Q: The target is a DUF3194 domain-containing protein from Haloprofundus.

Target sequence: MSVQKLPSVSASADLTVFVSRDASGDLRTAVRERLRKLDGVTNVEAFELCGLRPGLNDLTVEVRATLVVELDVDAGEGATARRDAAALEAQLLDSFGVKRASVVSEVRDVRDA

Starting minibinder: PEGFTPEQRRIYYEYRDNYIAYTKVHKKMVKSLRKELAEGGSLSAETIGEAIKRLTEIKDQMYIDLVSAYKKFKAEN

In silico complex, binder last:
Amino acid sequence: MSVQKLPSVSASADLTVFVSRDASGDLRTAVRERLRKLDGVTNVEAFELCGLRPGLNDLTVEVRATLVVELDVDAGEGATARRDAAALEAQLLDSFGVKRASVVSEVRDVRDA
Amino acid sequence: PEGFTPEQRRIYYEYRDNYIAYTKVHKKMVKSLRKELAEGGSLSAETIGEAIKRLTEIKDQMYIDLVSAYKKFKAEN
Repeated sequence: MSVQKLPSVSASADLTVFVSRDASGDLRTAVRERLRKLDGVTNVEAFELCGLRPGLNDLTVEVRATLVVELDVDAGEGATARRDAAALEAQLLDSFGVKRASVVSEVRDVRDA
Repeated sequence: PEGFTPEQRRIYYEYRDNYIAYTKVHKKMVKSLRKELAEGGSLSAETIGEAIKRLTEIKDQMYIDLVSAYKKFKAEN
């Protein structure tokens, strides 16, 4: 581990996520808690429910969310908005329960908390 | 149920437990969806209606499956 701090970014993303049918609380609480468990997510600033498809064992939920995320950095690839968006999308897709992730805003570097 | 073999009883109670658990999910989610509609969130009334219909169809099918298991096991004994 060469550096102590990971780059944190803020972006809005369209996500398709699976939410447990046994999640506690109401729908918004369940979705918020699911989003907080995504890889690297440190804050869920806002989200909107855009779609909902109930299934036998879970709910498929489509959301647009504004997230603060600590990226798993691919050092040496250069810092462009397109590469940051691709890195964020890959990280979110790699998270458990994420079927689709598409960054829909500029990715903004968050230097301090 | 009395008269079922231990294996039939285990299977029947699995269906029953799943149905009971899902009725709790159905009630909670329908309430949440009606709250979303009343509060004017981003989900359309059409999307909410389709979701409620889907939730209800799943619940009704689980009930049908439970009743079917009961009738099948009753006839086997």

Every structure here, and every verdict on binding, is computed rather than measured.

What does p.Thr47Gln do in the first trial?

A: It scores far above the start and becomes the reference, the design that the next trial builds on and is compared with. Thr47, in the binder's second helix, only grazes target Gly51 and Leu52. Gln47 hydrogen-bonds to the backbone of target Cys50, probably thanks to its longer reach. Elsewhere, binder Asn18, Tyr22 and Met62 gain contacts, while Ser42 loses its bond to target Leu49.

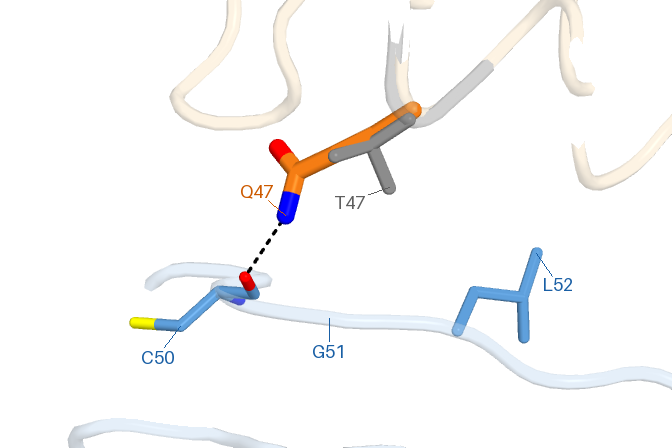
The p.Thr47Gln substitution, with the old side chain gray, the new one orange, and target Cys50, Gly51 and Leu52 blue. The close-ups each come from a single predicted structure, whose polar contacts are dashed; some don't hold up in repeat predictions, and the text doesn't count them.

Q: What about p.Ser32Ala with p.Leu43Val?

A: Predicted binding is greatly reduced. The variant cannot be placed reliably, so only the old contacts offer clues. Binder Ser32 hydrogen-bonds to the backbone of target Leu27, and Leu43, in the binder's loop, rests against target Leu49, Cys50 and Gly51. Removing the hydroxyl or shortening the leucine could each be costly.

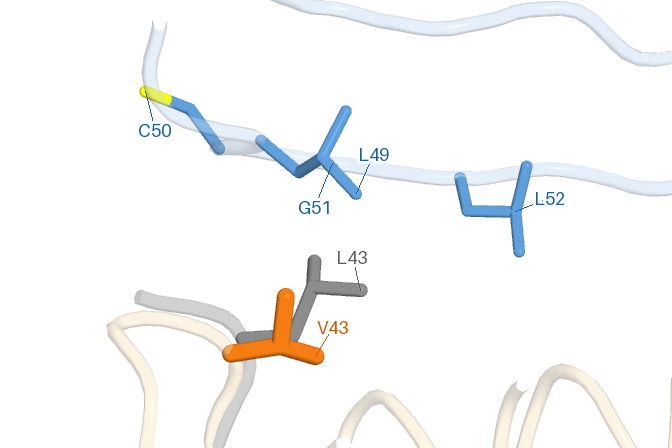
The p.Leu43Val substitution overlaid on the reference pose, beside target Leu49 to Leu52.

Q: How do p.Leu43Phe and p.Ile58Arg fare?

A: They come out far behind in the prediction, with no dependable binding pose. Phenylalanine may fit the target strand poorly, while arginine brings a charge to where binder Ile58 lies against target Gly55. Either could be responsible.

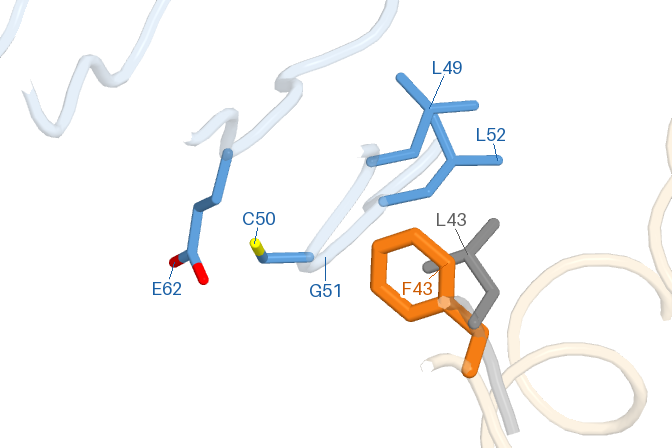
The p.Leu43Phe substitution overlaid on the reference pose, with target Leu49 to Leu52 and Glu62.

Q: And p.Glu36Gln with p.Ile58Trp?

A: The pair scores far below the reference, and its placement is uncertain. Glutamine cannot keep the salt bridge from Glu36, in the binder's first helix, to target Arg28. Tryptophan may also be too bulky beside target Gly55.

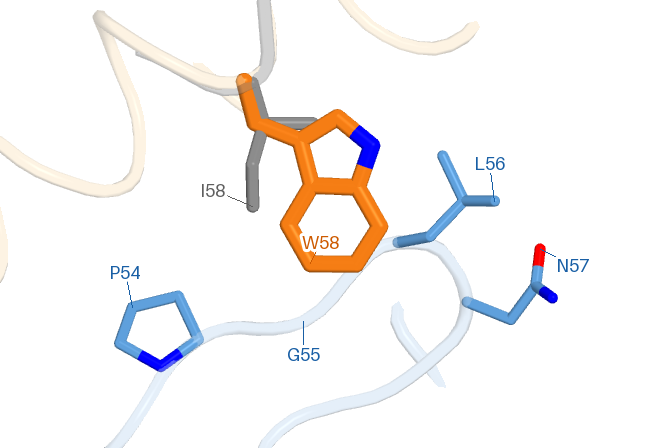
The p.Ile58Trp substitution overlaid on the reference pose, near target Pro54 to Asn57.

Q: What happens with p.Lys28Tyr, p.Met29Ile and p.Met62Trp?

A: This variant is predicted to bind more weakly. Binder Lys28 hydrogen-bonds to the backbone of target Ala23, whereas tyrosine merely brushes target Gly25. Binder positions 29 and 62 keep their hydrophobic partners, so the lost bond is a plausible cause, though binder Tyr22 also stops packing against target Arg21.

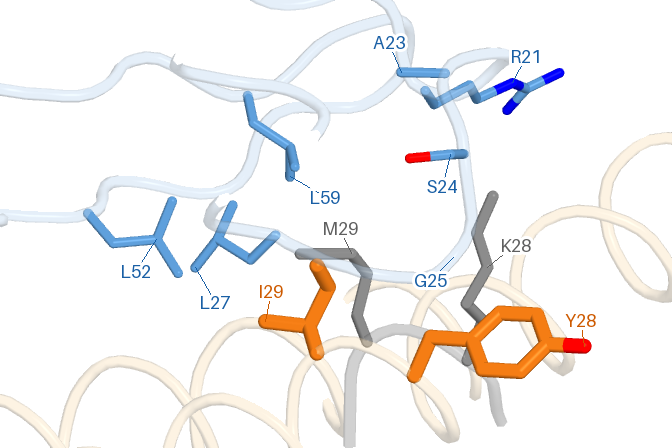
The p.Met29Ile and p.Lys28Tyr substitutions among target residues including Ala23, Gly25, Leu27 and Leu59.

Q: What of p.Tyr22Glu, p.Glu36Lys and p.Arg54Lys?

A: Together they are predicted to diminish binding sharply, and no trustworthy pose emerges. Lysine at binder position 36 would face target Arg28 with a like charge, and glutamate at 22 removes a ring that lies against target Arg21. Their effects cannot be separated from the milder change at 54.

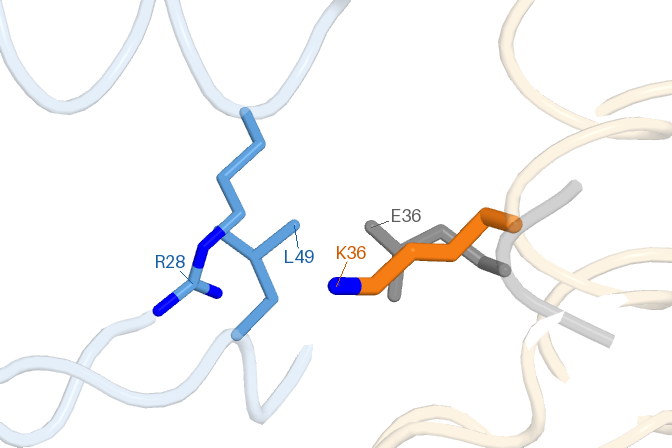
The p.Glu36Lys substitution with target Arg28 and Leu49.

Q: How does the trial of p.Ala51Arg, p.Arg54Leu and p.Leu55Lys go?

A: It falls far behind in the prediction, leaving the new contacts unknown. All three original residues sit in the binder's second helix and touch target Pro54. Long, charged side chains at 51 and 55 probably suit that nonpolar patch poorly.

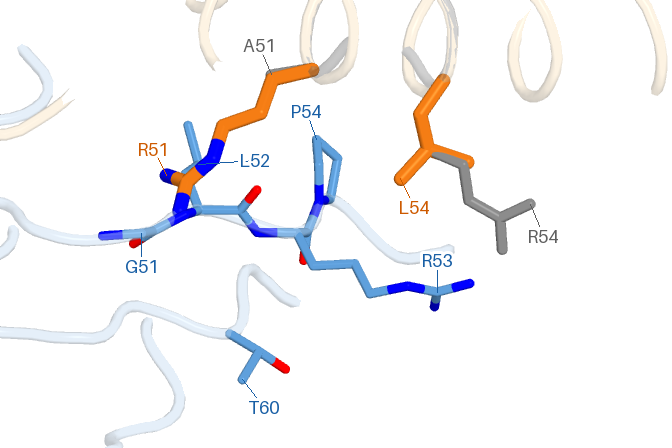
The p.Arg54Leu and p.Ala51Arg substitutions overlaid on the reference pose, near target Gly51 to Pro54.

Q: And p.Ile58Val alone?

A: Predicted binding drops steeply, and the binder has no reliable placement. Valine is only one carbon smaller, which suggests that the fit against target Gly55 is exacting, although that contact hardly explains so large an effect.

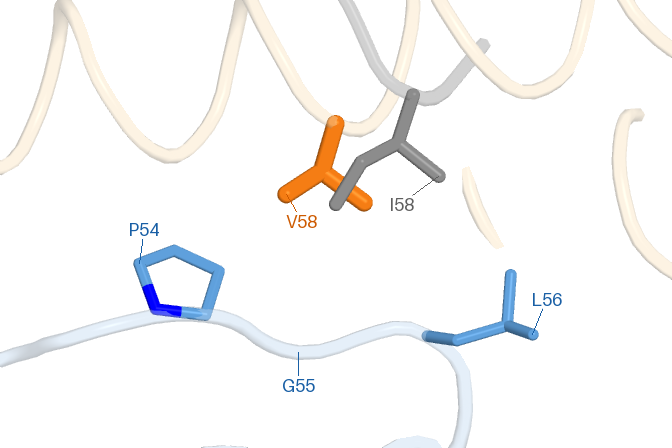
The p.Ile58Val substitution with target Pro54, Gly55 and Leu56.

Q: What do p.Met29Ile and p.Ala51Phe do?

A: They score far below the reference, without a credible pose. Isoleucine at 29 keeps its contacts in the earlier triple variant, so suspicion falls on phenylalanine, which may not fit where binder Ala51 meets target Leu52 and Pro54.

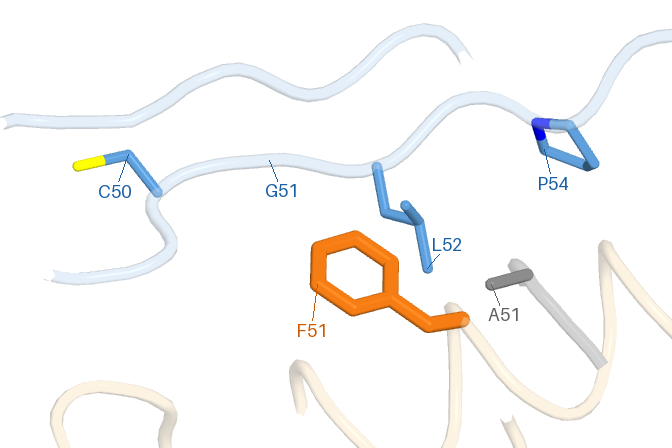
The p.Ala51Phe substitution with target Cys50, Gly51, Leu52 and Pro54.

Q: How about p.Asn18Trp with p.Leu43Phe?

A: The variant is predicted to bind much more weakly, and its contacts are unresolved. It replaces binder Asn18, which hydrogen-bonds to target Arg21, and again puts a rigid ring at 43. Both variants with that ring fare badly, but neither isolates it.

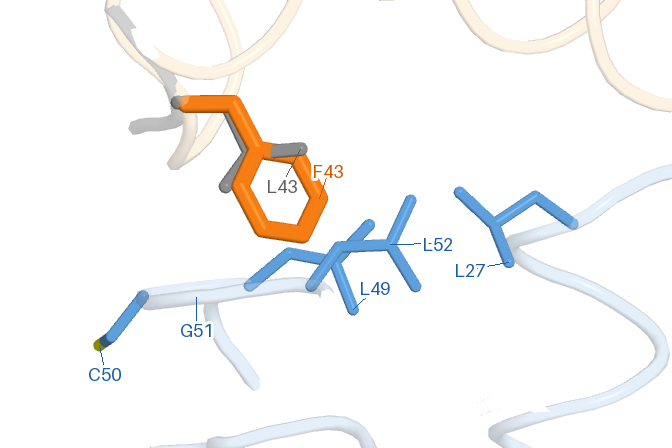
The p.Leu43Phe substitution overlaid on the reference pose, with target Leu27 and Leu49 to Leu52.

Q: What comes of p.Lys28Arg and p.Gly41Ser?

A: Predicted binding is improved, and both are carried into the new reference. Binder Arg28 keeps the backbone bond to target Ala23 and adds one to the backbone of target Arg21, as its branched group of hydrogen-bond donors allows. Binder position 41 makes no lasting contact either way, but neighboring Ser42 trades a bond to target Glu48 for one to the Leu49 backbone, so either substitution may contribute.

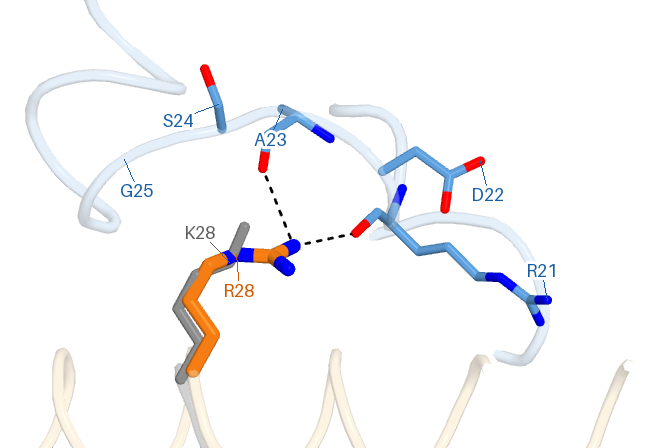
The p.Lys28Arg substitution beside target Arg21 to Gly25.

Q: And p.Tyr15Phe, p.Thr23Ser and p.Val25Phe?

A: This set comes out ahead in the prediction and becomes the reference. In the binder's first helix, Val25 touches target Arg21, while the larger Phe25 also reaches target Leu59. Positions 15 and 23 have no steady hold on the target, so the added packing is the likeliest reason, though it is not isolated. The gain comes despite binder Lys35 losing its salt bridge to target Asp26.

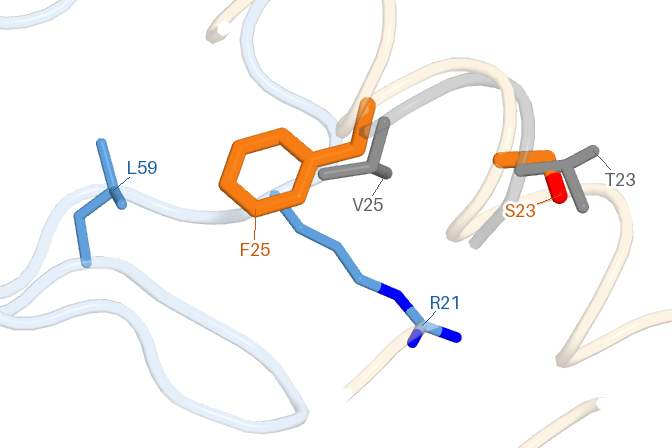
The p.Val25Phe and p.Thr23Ser substitutions with target Arg21 and Leu59.

Q: How do p.Ala51Ser and p.Arg54Lys compare?

A: Predicted binding is essentially unchanged, so the reference stays. Binder Ser51 hydrogen-bonds to the backbone of target Leu52 in place of alanine's packing there, perhaps an even trade. Lys54 lacks arginine's close approach to the like-charged target Arg53, and both new residues still touch target Pro54.

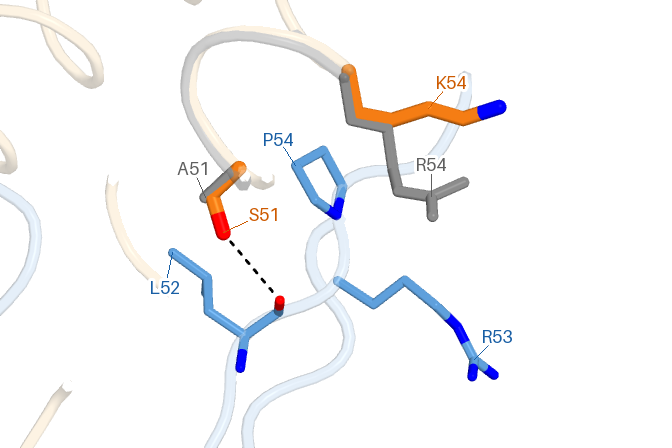
The p.Ala51Ser and p.Arg54Lys substitutions with target Leu52, Arg53 and Pro54.

Q: What does p.Asn18Glu do?

A: It scores about level with the reference and is not kept. The hydrogen bond to target Arg21 becomes a salt bridge, while binder Ile58 loses contact with target Pro54. The cost of taking charges out of water may offset their attraction.

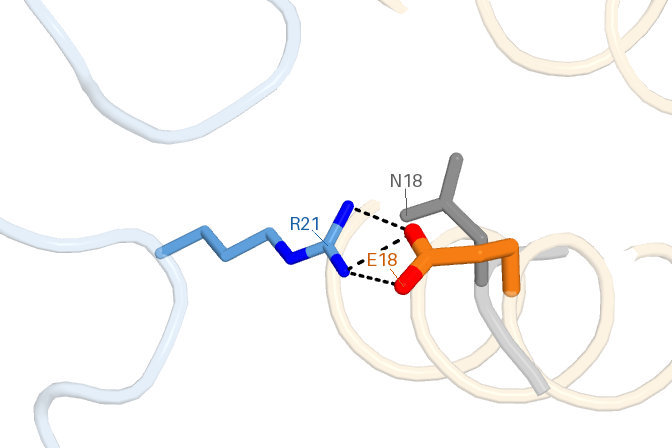
The p.Asn18Glu substitution with target Arg21.

Q: What about p.Tyr22Ser with p.Ala51Trp?

A: They are predicted to diminish binding greatly. Binder Tyr22 lies against target Arg21 and Leu56 and bonds to the Gly55 backbone, whereas serine scarcely reaches Arg21. Trp51 spreads over target Leu49 to Leu52 but leaves Pro54, and binder Ser42 and Leu43 lose contacts with that strand, as though crowded out.

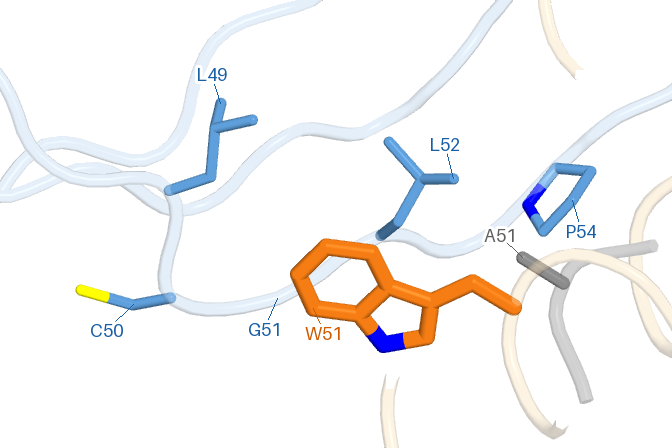
The p.Ala51Trp substitution with target Leu49 to Leu52 and Pro54.

Q: And p.Ser42Gly with p.Leu55Glu?

A: That pair ends up far behind in the prediction. Glycine gives up binder Ser42's packing against target Glu48 and its bond to the Leu49 backbone. Binder Glu55 still touches target Pro54 and forms a salt bridge with Arg21, but binder Asn18 loses its bond to that arginine, and Tyr22 lets go of target Gly55 and Leu56. The new charge may disrupt more than it adds.

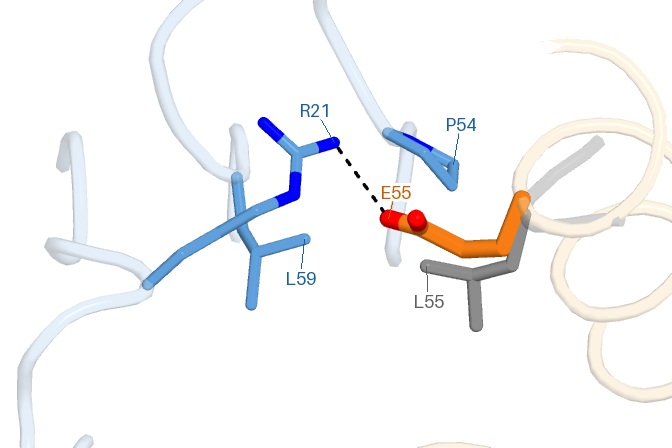
The p.Leu55Glu substitution with target Arg21, Pro54 and Leu59.

Q: How does p.Tyr13Leu fare?

A: Predicted binding is about the same, and the reference stands. Neither residue at this first-helix position engages the target steadily. Binder Glu36 loses its packing against target Arg28, with no evident cost.

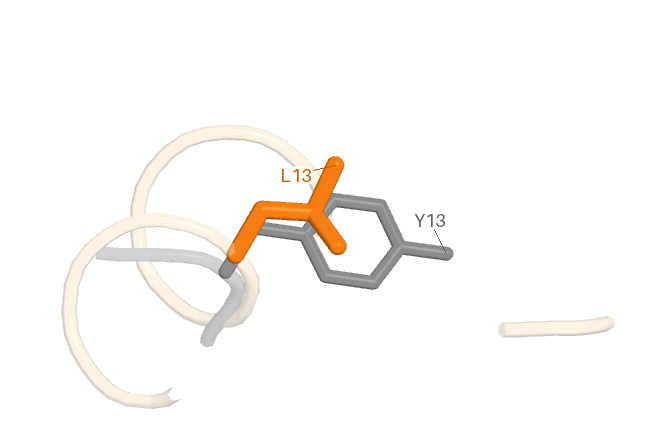
The p.Tyr13Leu substitution, with no target residue near enough to draw.

Q: What happens with p.Phe15Gln, p.Arg54Glu and p.Met62Leu?

A: They come out roughly even in the prediction and are not carried forward. Binder Glu54 turns a like-charge pairing with target Arg53 into a salt bridge and still touches Pro54. Binder Leu62 settles against target Leu56, while Gln15 stays off the interface. These contacts do not explain the lack of a gain.

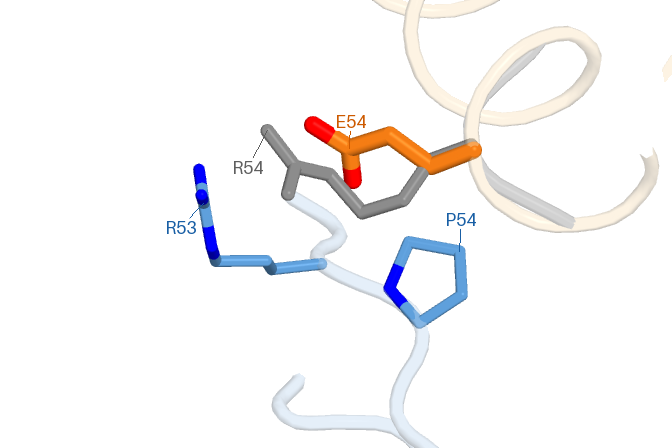
The p.Arg54Glu substitution with target Arg53 and Pro54.

Q: Which design ranks highest overall?

A: The one carrying p.Tyr15Phe, p.Thr23Ser, p.Val25Phe, p.Lys28Arg, p.Gly41Ser and p.Thr47Gln. It is predicted to bind far more tightly than the start, through a confidently modelled interface.

Its sequence: PEGFTPEQRRIYYEFRDNYIAYSKFHKRMVKSLRKELAEGSSLSAEQIGEAIKRLTEIKDQMYIDLVSAYKKFKAEN

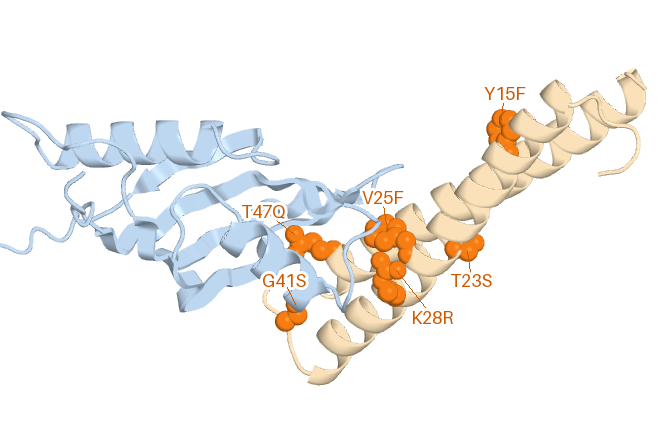
The final complex, with the target pale blue, the binder pale orange, and side chains that differ from the start as orange spheres.

Q: What does this target want from a binder?

A: The predictions favor hydrogen bonds to the target's backbone, supported by closely fitted packing. Binder Gln47, reaching target Cys50, has the clearest evidence, and binder Tyr22, Arg28, Ser32 and Ser42 also bond to backbone. The favored design has aromatic rings at 22 and 25 against target Arg21, an acid at 36 facing target Arg28, and leucine at 43 along the target strand. Binder Met29 and Leu33 cover target Leu27 and Leu52, while a small residue at 51, leucine at 55 and isoleucine at 58 surround target Pro54.

The predictions disfavor even trimming binder Ile58 to valine. On the less certain evidence of combined substitutions, they also disfavor bulk at 51, charge at 55, and replacing Tyr22, Glu36 or Leu43. Binder positions 13, 15, 18 and 54 tolerate some change, but new salt bridges from 18 or 54 bring no clear predicted gain.